# A nanobody against a TH1 domain-containing protein

The target was a TH1 domain-containing protein: MPIEENSENDAQNDESTDQVNATSKGDHINVLSHPSLMKIMNKQGDQLVLFADKVLKFTGSGKIKCRILLITDFAVYIVDPDTGSLKRRIALAALDKICVSELNDNFFAVVIPTEYDLLMASTRKNEILYAIKTASDYELEVVSSNRFEYNAASDLVKEIEFEEVEGGIKTRILRK

The starting nanobody was: EVQLVESGGGLVQAGGSLRLSCVASGIFFGLLRLAWYRQPPGNERDWVATIKRGRTEYADSVKGRFTVSRDNAKNTLYLQMNSLEPEDTATYYCWDSDGDIWGQGTLVTVSS

Here is the predicted structure of the unmutated complex.
Amino acid sequence: MPIEENSENDAQNDESTDQVNATSKGDHINVLSHPSLMKIMNKQGDQLVLFADKVLKFTGSGKIKCRILLITDFAVYIVDPDTGSLKRRIALAALDKICVSELNDNFFAVVIPTEYDLLMASTRKNEILYAIKTASDYELEVVSSNRFEYNAASDLVKEIEFEEVEGGIKTRILRK
Amino acid sequence: EVQLVESGGGLVQAGGSLRLSCVASGIFFGLLRLAWYRQPPGNERDWVATIKRGRTEYADSVKGRFTVSRDNAKNTLYLQMNSLEPEDTATYYCWDSDGDIWGQGTLVTVSS
Repeated sequence: MPIEENSENDAQNDESTDQVNATSKGDHINVLSHPSLMKIMNKQGDQLVLFADKVLKFTGSGKIKCRILLITDFAVYIVDPDTGSLKRRIALAALDKICVSELNDNFFAVVIPTEYDLLMASTRKNEILYAIKTASDYELEVVSSNRFEYNAASDLVKEIEFEEVEGGIKTRILRK
Repeated sequence: EVQLVESGGGLVQAGGSLRLSCVASGIFFGLLRLAWYRQPPGNERDWVATIKRGRTEYADSVKGRFTVSRDNAKNTLYLQMNSLEPEDTATYYCWDSDGDIWGQGTLVTVSS
């Protein structure tokens, strides 16, 4: 019974559970002010927001979508920022690993063997990785490679490649 | 960023007891994967104990003598050290493994 791991973060009374400041510095969008996000969390019983912000999501069809990435004490959520609709809920226990490059880019992939993977980009990449690792019950593997595969959708394997070039990092996504 | 500060080290006679503290700054203290390590003089750091979500693990050399615990209200990790031996002399560090963050250490000297 690992229940007492959920941090109350101080000795504050019921006011700390109502106070926006009770959420983490990782909550960059003030989740409490978003009824749709609160509804999603309340339905599942999640109590803590470890991270929340907009990210870029790279779809299997090759589109780039802006999404809210919400990481709680139990799950990772992908939410449409315009409608508030839930696109995906991934239990932390379902994560296998996180893939990143060996370079200083903003990309990361979350590998979910029972479904399909997520390729995302964010200037808050390191904060996101720390939040996911901290929220996980087990020590989640982070694999660094300048070339890795991911399952972008059912029966769709893609490969992302990173190459340091003059003036920056060249990124290529290839269908396998 | 999480910051870790150890305290409670000092000089103690063999057979005695000492409690070390590690105060963590940062969010979600109760979720952190925290560990105690120790570095004897002139040696490498050795793992002592780990705590995550109430699960604890101990190095064989300290089982039954050392207890790790935490107080989430105070954001504090503790290491209770009983039946101390001169071989326990070391600088003791706390570590957040997910963030790879170390404290500055606190020195424990066990005299014979």

Every structure and binding outcome here was predicted, with no affinity measurement behind any of them.

## CDR1 and the edge of CDR3

The first round made the replacement Gly30Arg in the binder's CDR1, numbering straight along the chain. The glycine had no lasting contact with the target. Computed binding went up, and this design became the parent, the one to build on and compare against.

Arg30 formed a salt bridge with the target's Asp73, which probably explained the gain. The pose also shifted: binder Ile27 met target Ala22 and Thr23, while binder Phe28 left target Leu48 and Val49 and reached Tyr130.

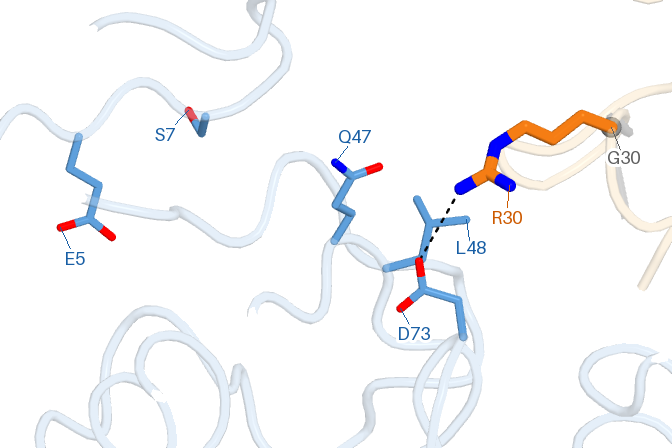
Gly30Arg is shown with the old residue in gray, the new one in orange, and target residues including Gln47, Leu48 and Asp73 in blue. Throughout, dashed lines are the polar contacts of just the one model drawn; the text goes by what most predictions agree on, which may be fewer bonds.

Round two moved to CDR3 with Asp98Glu. The aspartate lay against target Tyr130 and Lys133, made a backbone hydrogen bond to Lys133, and sat near the like charge of Glu139. Computed binding held about level, so the parent stayed.

The glutamate kept the packing and made a salt bridge to Lys133 in place of the hydrogen bond, while other hydrogen bonds rearranged nearby. This may have been an even trade, with the repulsion from Glu139 unresolved.

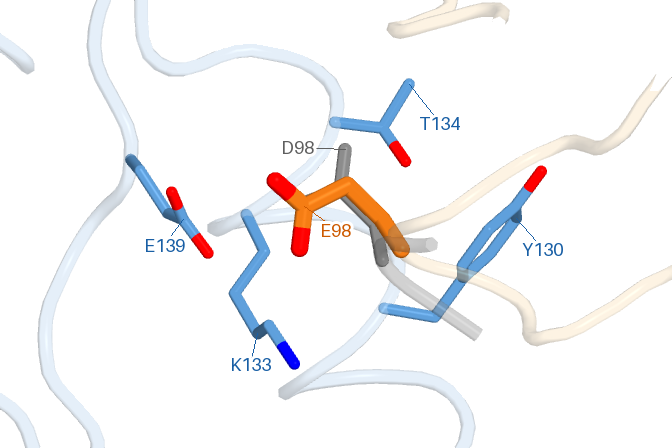
Asp98Glu is shown with target Tyr130, Lys133, Thr134 and Glu139.

Round three tried Ile27Phe in CDR1, where the isoleucine rested on target Ala22, Thr23 and Ser24. There was no real change in computed binding, and the replacement was set aside.

The ring only grazed target Thr23, Ser24 and Leu48. Elsewhere, binder Lys52 gained hydrogen bonds to the target backbone while Arg33 and Arg53 lost some. Apparently a larger hydrophobic side chain was tolerated here but added nothing.

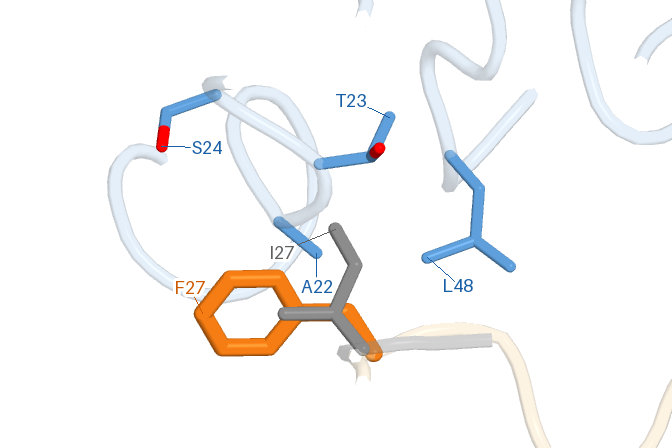
Ile27Phe appears beside target Ala22, Thr23, Ser24 and Leu48.

## Around the target's Asp73, Leu50 and helix end

In round four, Arg30Val replaced the binder arginine that paired with target Asp73. Computed binding went down sharply, and the parent kept its arginine.

The variant could not be placed reliably on the target. Losing the salt bridge probably mattered, but remember that the starting glycine had managed without it. A branched valine may also have restricted the shape of the loop.

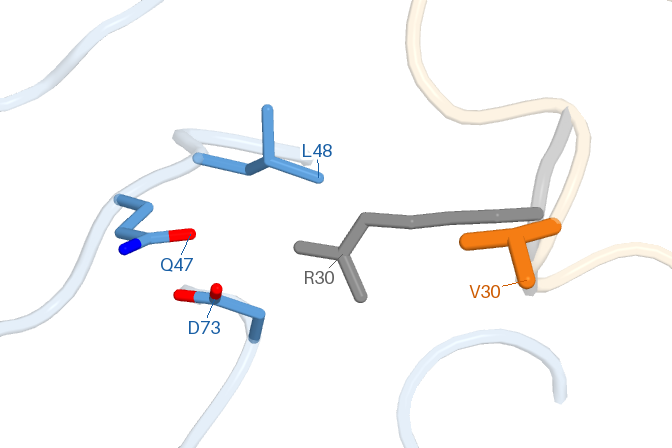
Arg30Val is laid onto the parent's pose, with target Gln47, Leu48 and Asp73.

Round five brought Arg33Asn, also in CDR1. This arginine donated hydrogen bonds to the backbone of target Lys133, Ser136 and Asp137, where a helix gave way to a loop. The result was a large drop in computed binding, and Arg33 stayed.

No dependable pose emerged. The end of a helix exposes carbonyl oxygens that suit a long, positive side chain, and asparagine probably lacked both the reach and the charge.

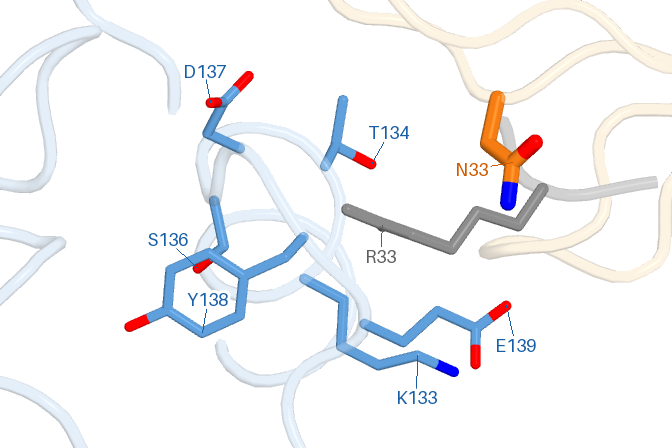
Arg33Asn is shown with target Lys133, Thr134 and Ser136 through Glu139.

Round six tested Leu31Glu, at a CDR1 leucine that leaned on target Leu50. Computed binding fell steeply, leaving the parent unchanged.

The complex was too uncertain to read contacts from. A likely explanation was that a carboxylate, which is costly to strip of water, had landed on a hydrophobic patch. The target's nearby Asp73 may have repelled it as well.

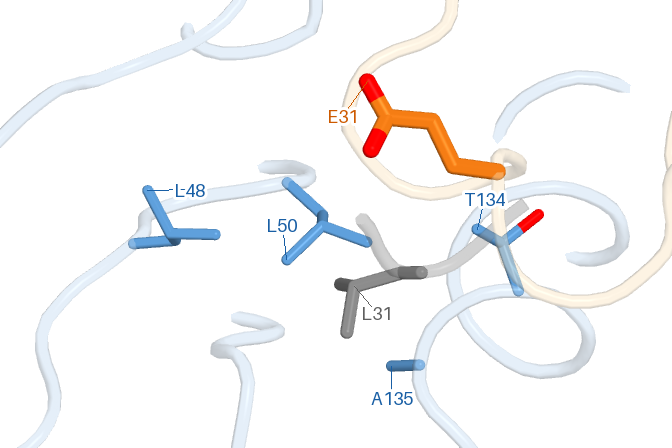
Leu31Glu is overlaid on the parent's pose, with target Leu48, Leu50, Thr134 and Ala135.

Round seven returned to CDR3 for Asp96Met. The aspartate both touched target Tyr130 and formed a hydrogen bond with it. Computed binding went far down, and the replacement was dropped.

The prediction gave no trustworthy arrangement of the two proteins. Methionine can lie against an aromatic ring but accepts hydrogen bonds poorly, so the polar half of this contact may have been the important one.

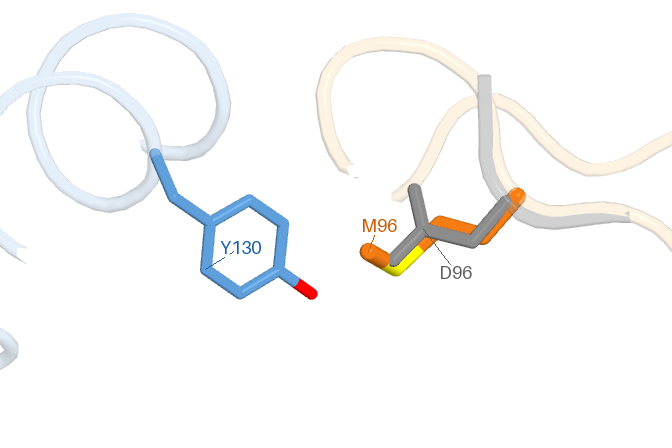
Asp96Met is laid onto the parent's pose beside target Tyr130.

Round eight made Leu31Met, again changing the binder's contact with target Leu50. Computed binding went down, though less than with glutamate, and leucine was retained.

The methionine left Leu50 for target Leu48, Asp73 and Ala135. The pose shifted, with binder Ile27 losing target Ala22 and binder Phe28 losing target Ser24. Taken together, the two replacements suggested that this site favored leucine's branched shape as well as its hydrophobicity.

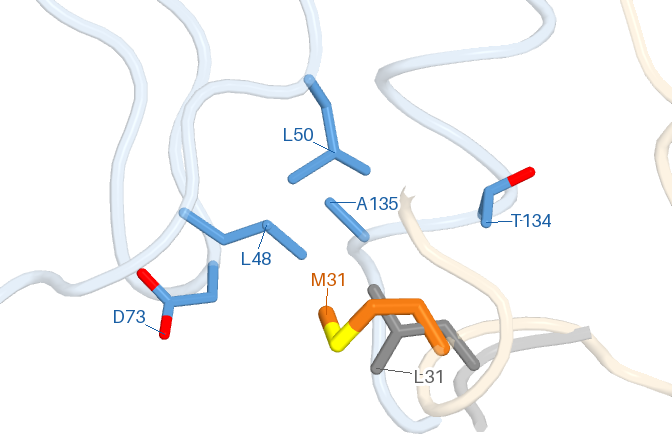
Leu31Met appears among target Leu48, Leu50, Asp73, Thr134 and Ala135.

## Along CDR1

Round nine introduced Phe28Leu. The binder's phenylalanine spanned target Ser24, Leu50, Tyr130 and Thr134. Computed binding rose, and the design carrying both Arg30 and Leu28 became the parent.

The leucine kept Ser24 and Leu50, gave up the helix contacts and picked up target Leu48. Binder Ile27 and Leu31 now reached Leu48 too, and binder Arg33 met target Glu139, although some hydrogen bonds to the target backbone disappeared. The smaller side chain plausibly let CDR1 settle more closely onto the target's leucines.

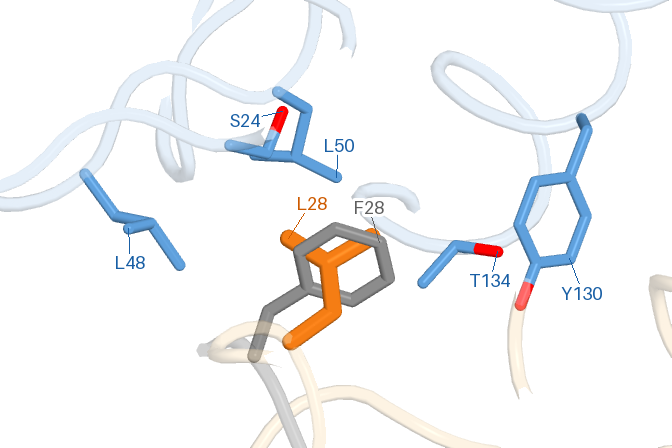
Phe28Leu is shown with target Ser24, Leu48, Leu50, Tyr130 and Thr134.

Round ten applied Arg30Ser to this new parent, whose arginine still bridged to target Asp73. Computed binding dropped a long way, and serine was not kept.

The serine found no steady partner. Binder Ile27 and Leu31 lost target Leu48, and binder Leu28 lost target Ser24, although Leu31 gained target Thr134. The salt bridge may therefore have helped hold the neighboring hydrophobic residues in place.

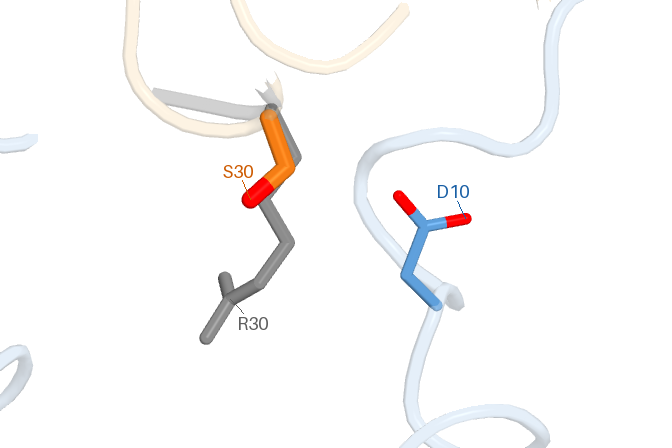
Arg30Ser is shown with the parent binder laid onto the new pose and target Asp10 drawn.

Round eleven tried Arg30Leu, exchanging the same partner of target Asp73 for a hydrophobic side chain. Computed binding went down heavily, so the arginine remained.

No reliable pose was found. Valine, serine and leucine differ in size and polarity, but none offers a positive charge at the end of a long side chain, which was probably what this position needed.

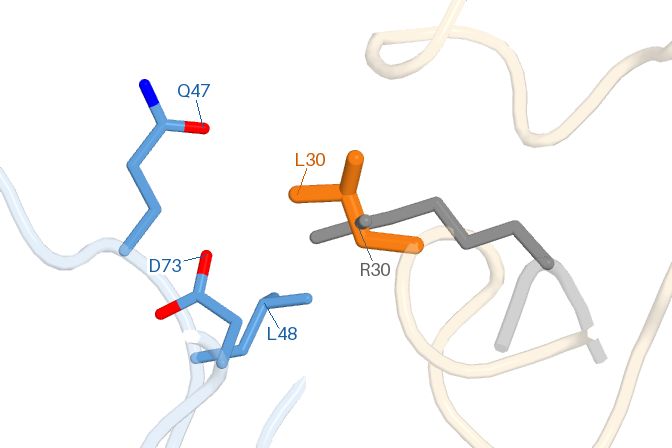
Arg30Leu appears with target Gln47, Leu48 and Asp73.

Round twelve made Arg33Leu. In this parent, the binder's arginine hydrogen-bonded to the backbone of target Asp137 and Tyr138 and lay against Glu139. A steep fall in computed binding followed, and the parent stood.

The binder's placement became uncertain. A leucine side chain cannot donate hydrogen bonds, but asparagine can and had also fared badly, again pointing to arginine's length and charge.

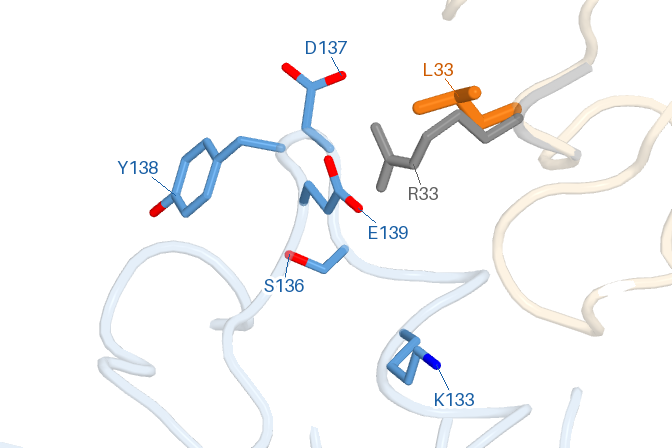
Arg33Leu is overlaid on the parent's pose, with target Lys133 and Ser136 through Glu139.

## Beside the target's Tyr130

Round thirteen tested Gly99Ser in CDR3, where the glycine only brushed target Tyr130. Computed binding went down by a wide margin, and glycine was kept.

There was no convincing pose, and so faint a contact did not explain the loss. Perhaps the loop needed a backbone conformation available mainly to glycine, or had no room for a side chain.

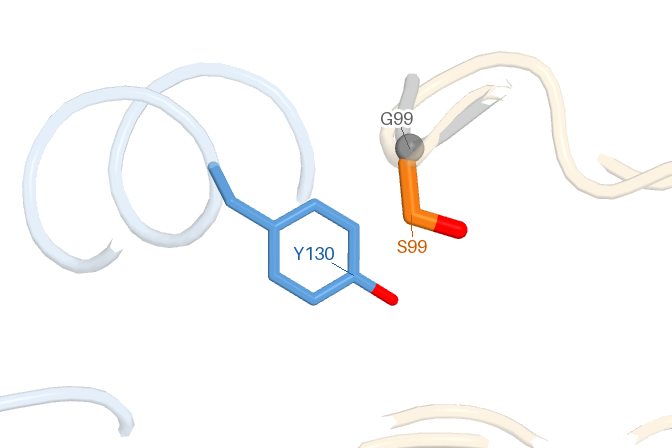
Gly99Ser is laid onto the parent's pose near target Tyr130.

In round fourteen came Leu32Phe, at a CDR1 residue in marginal contact with target Tyr130 and Thr134. Computed binding sank far below the parent's, and the replacement was discarded.

The variant had no well-defined position on the target, and again the contacts offered little explanation. The bulkier ring might have disturbed the loop between the binder's Leu31 and Arg33.

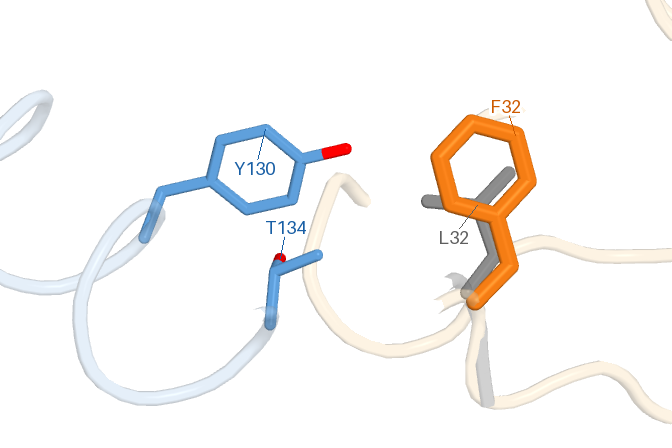
Leu32Phe is shown beside target Tyr130 and Thr134.

## CDR2 and the start of CDR1

Round fifteen made Gly54Glu in CDR2, at a glycine with no persistent target contact. Computed binding went up, and Glu54 joined Arg30 and Leu28 in the parent.

The glutamate made no steady contact either, so the contacts did not account for the gain. It sat among the binder's Lys52, Arg53 and Arg55 and might have steadied that positively charged loop, but this was conjecture.

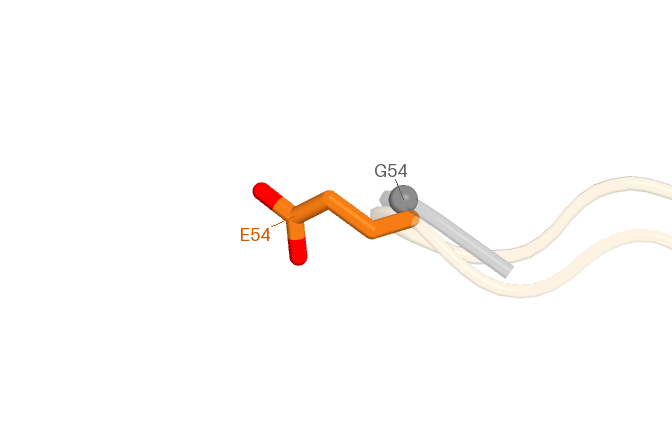
Gly54Glu is shown with no target residue close enough to draw.

Round sixteen tried Ile27Asn. The binder's isoleucine now lay across target Ala22, Thr23, Ser24 and Leu48. Computed binding went sharply down, and the parent kept Ile27.

The asparagine merely skimmed target Thr23, Ser24, Leu48 and Val49. The pose moved, binder Leu28 lost target Ser24, and binder Arg33 lost hydrogen bonds to the backbone of target Ser136 and Asp137. Since phenylalanine had been tolerated in an earlier parent, hydrophobic character probably mattered more here than exact shape.

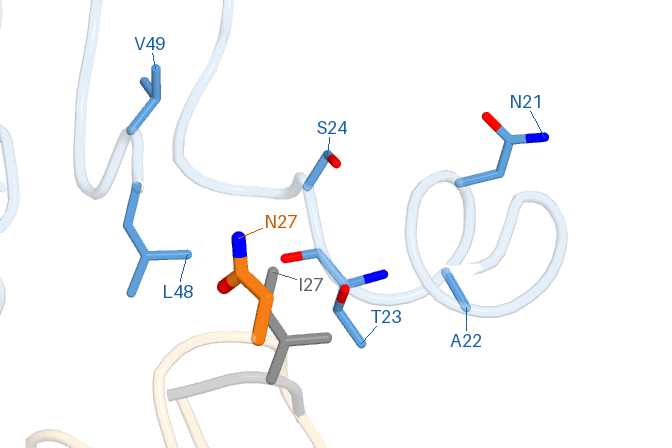
Ile27Asn appears with target Asn21 through Ser24, Leu48 and Val49.

## The whole interface

The best design carried Phe28Leu, Gly30Arg and Gly54Glu. Its computed binding was far above that of the starting nanobody, and its interface was predicted with confidence.

Its sequence was: EVQLVESGGGLVQAGGSLRLSCVASGILFRLLRLAWYRQPPGNERDWVATIKRERTEYADSVKGRFTVSRDNAKNTLYLQMNSLEPEDTATYYCWDSDGDIWGQGTLVTVSS

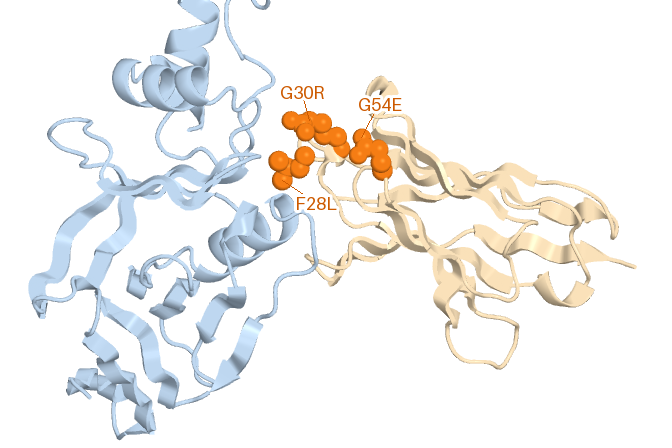
The whole final complex is shown with the target in pale blue, the binder in pale orange and the side chains changed from the start as orange spheres.

So what did this target want from a binder? Over the target's Ala22 to Ser24, Leu48 and Leu50, the predictions favored a hydrophobic CDR1, with isoleucine or phenylalanine at binder position 27 and leucine at 28 and 31. Next to that patch they favored arginine at 30, paired with target Asp73.

At the end of the target's helix and the loop around Asp137, they favored long, positive hydrogen-bond donors. Binder Arg33 was the tested example, while Lys52, Arg53 and Arg55 made similar contacts but were never replaced. Against target Tyr130 they favored aspartate at binder position 96, with either acidic residue at 98. Glutamate at 54 was preferred to glycine without any steady contact.

The predictions argued against neutral residues at binder positions 30 and 33, polar ones at 27 and 31, and methionine at 31 or 96. They also disfavored added bulk at 32 and 99, even though those positions hardly met the target.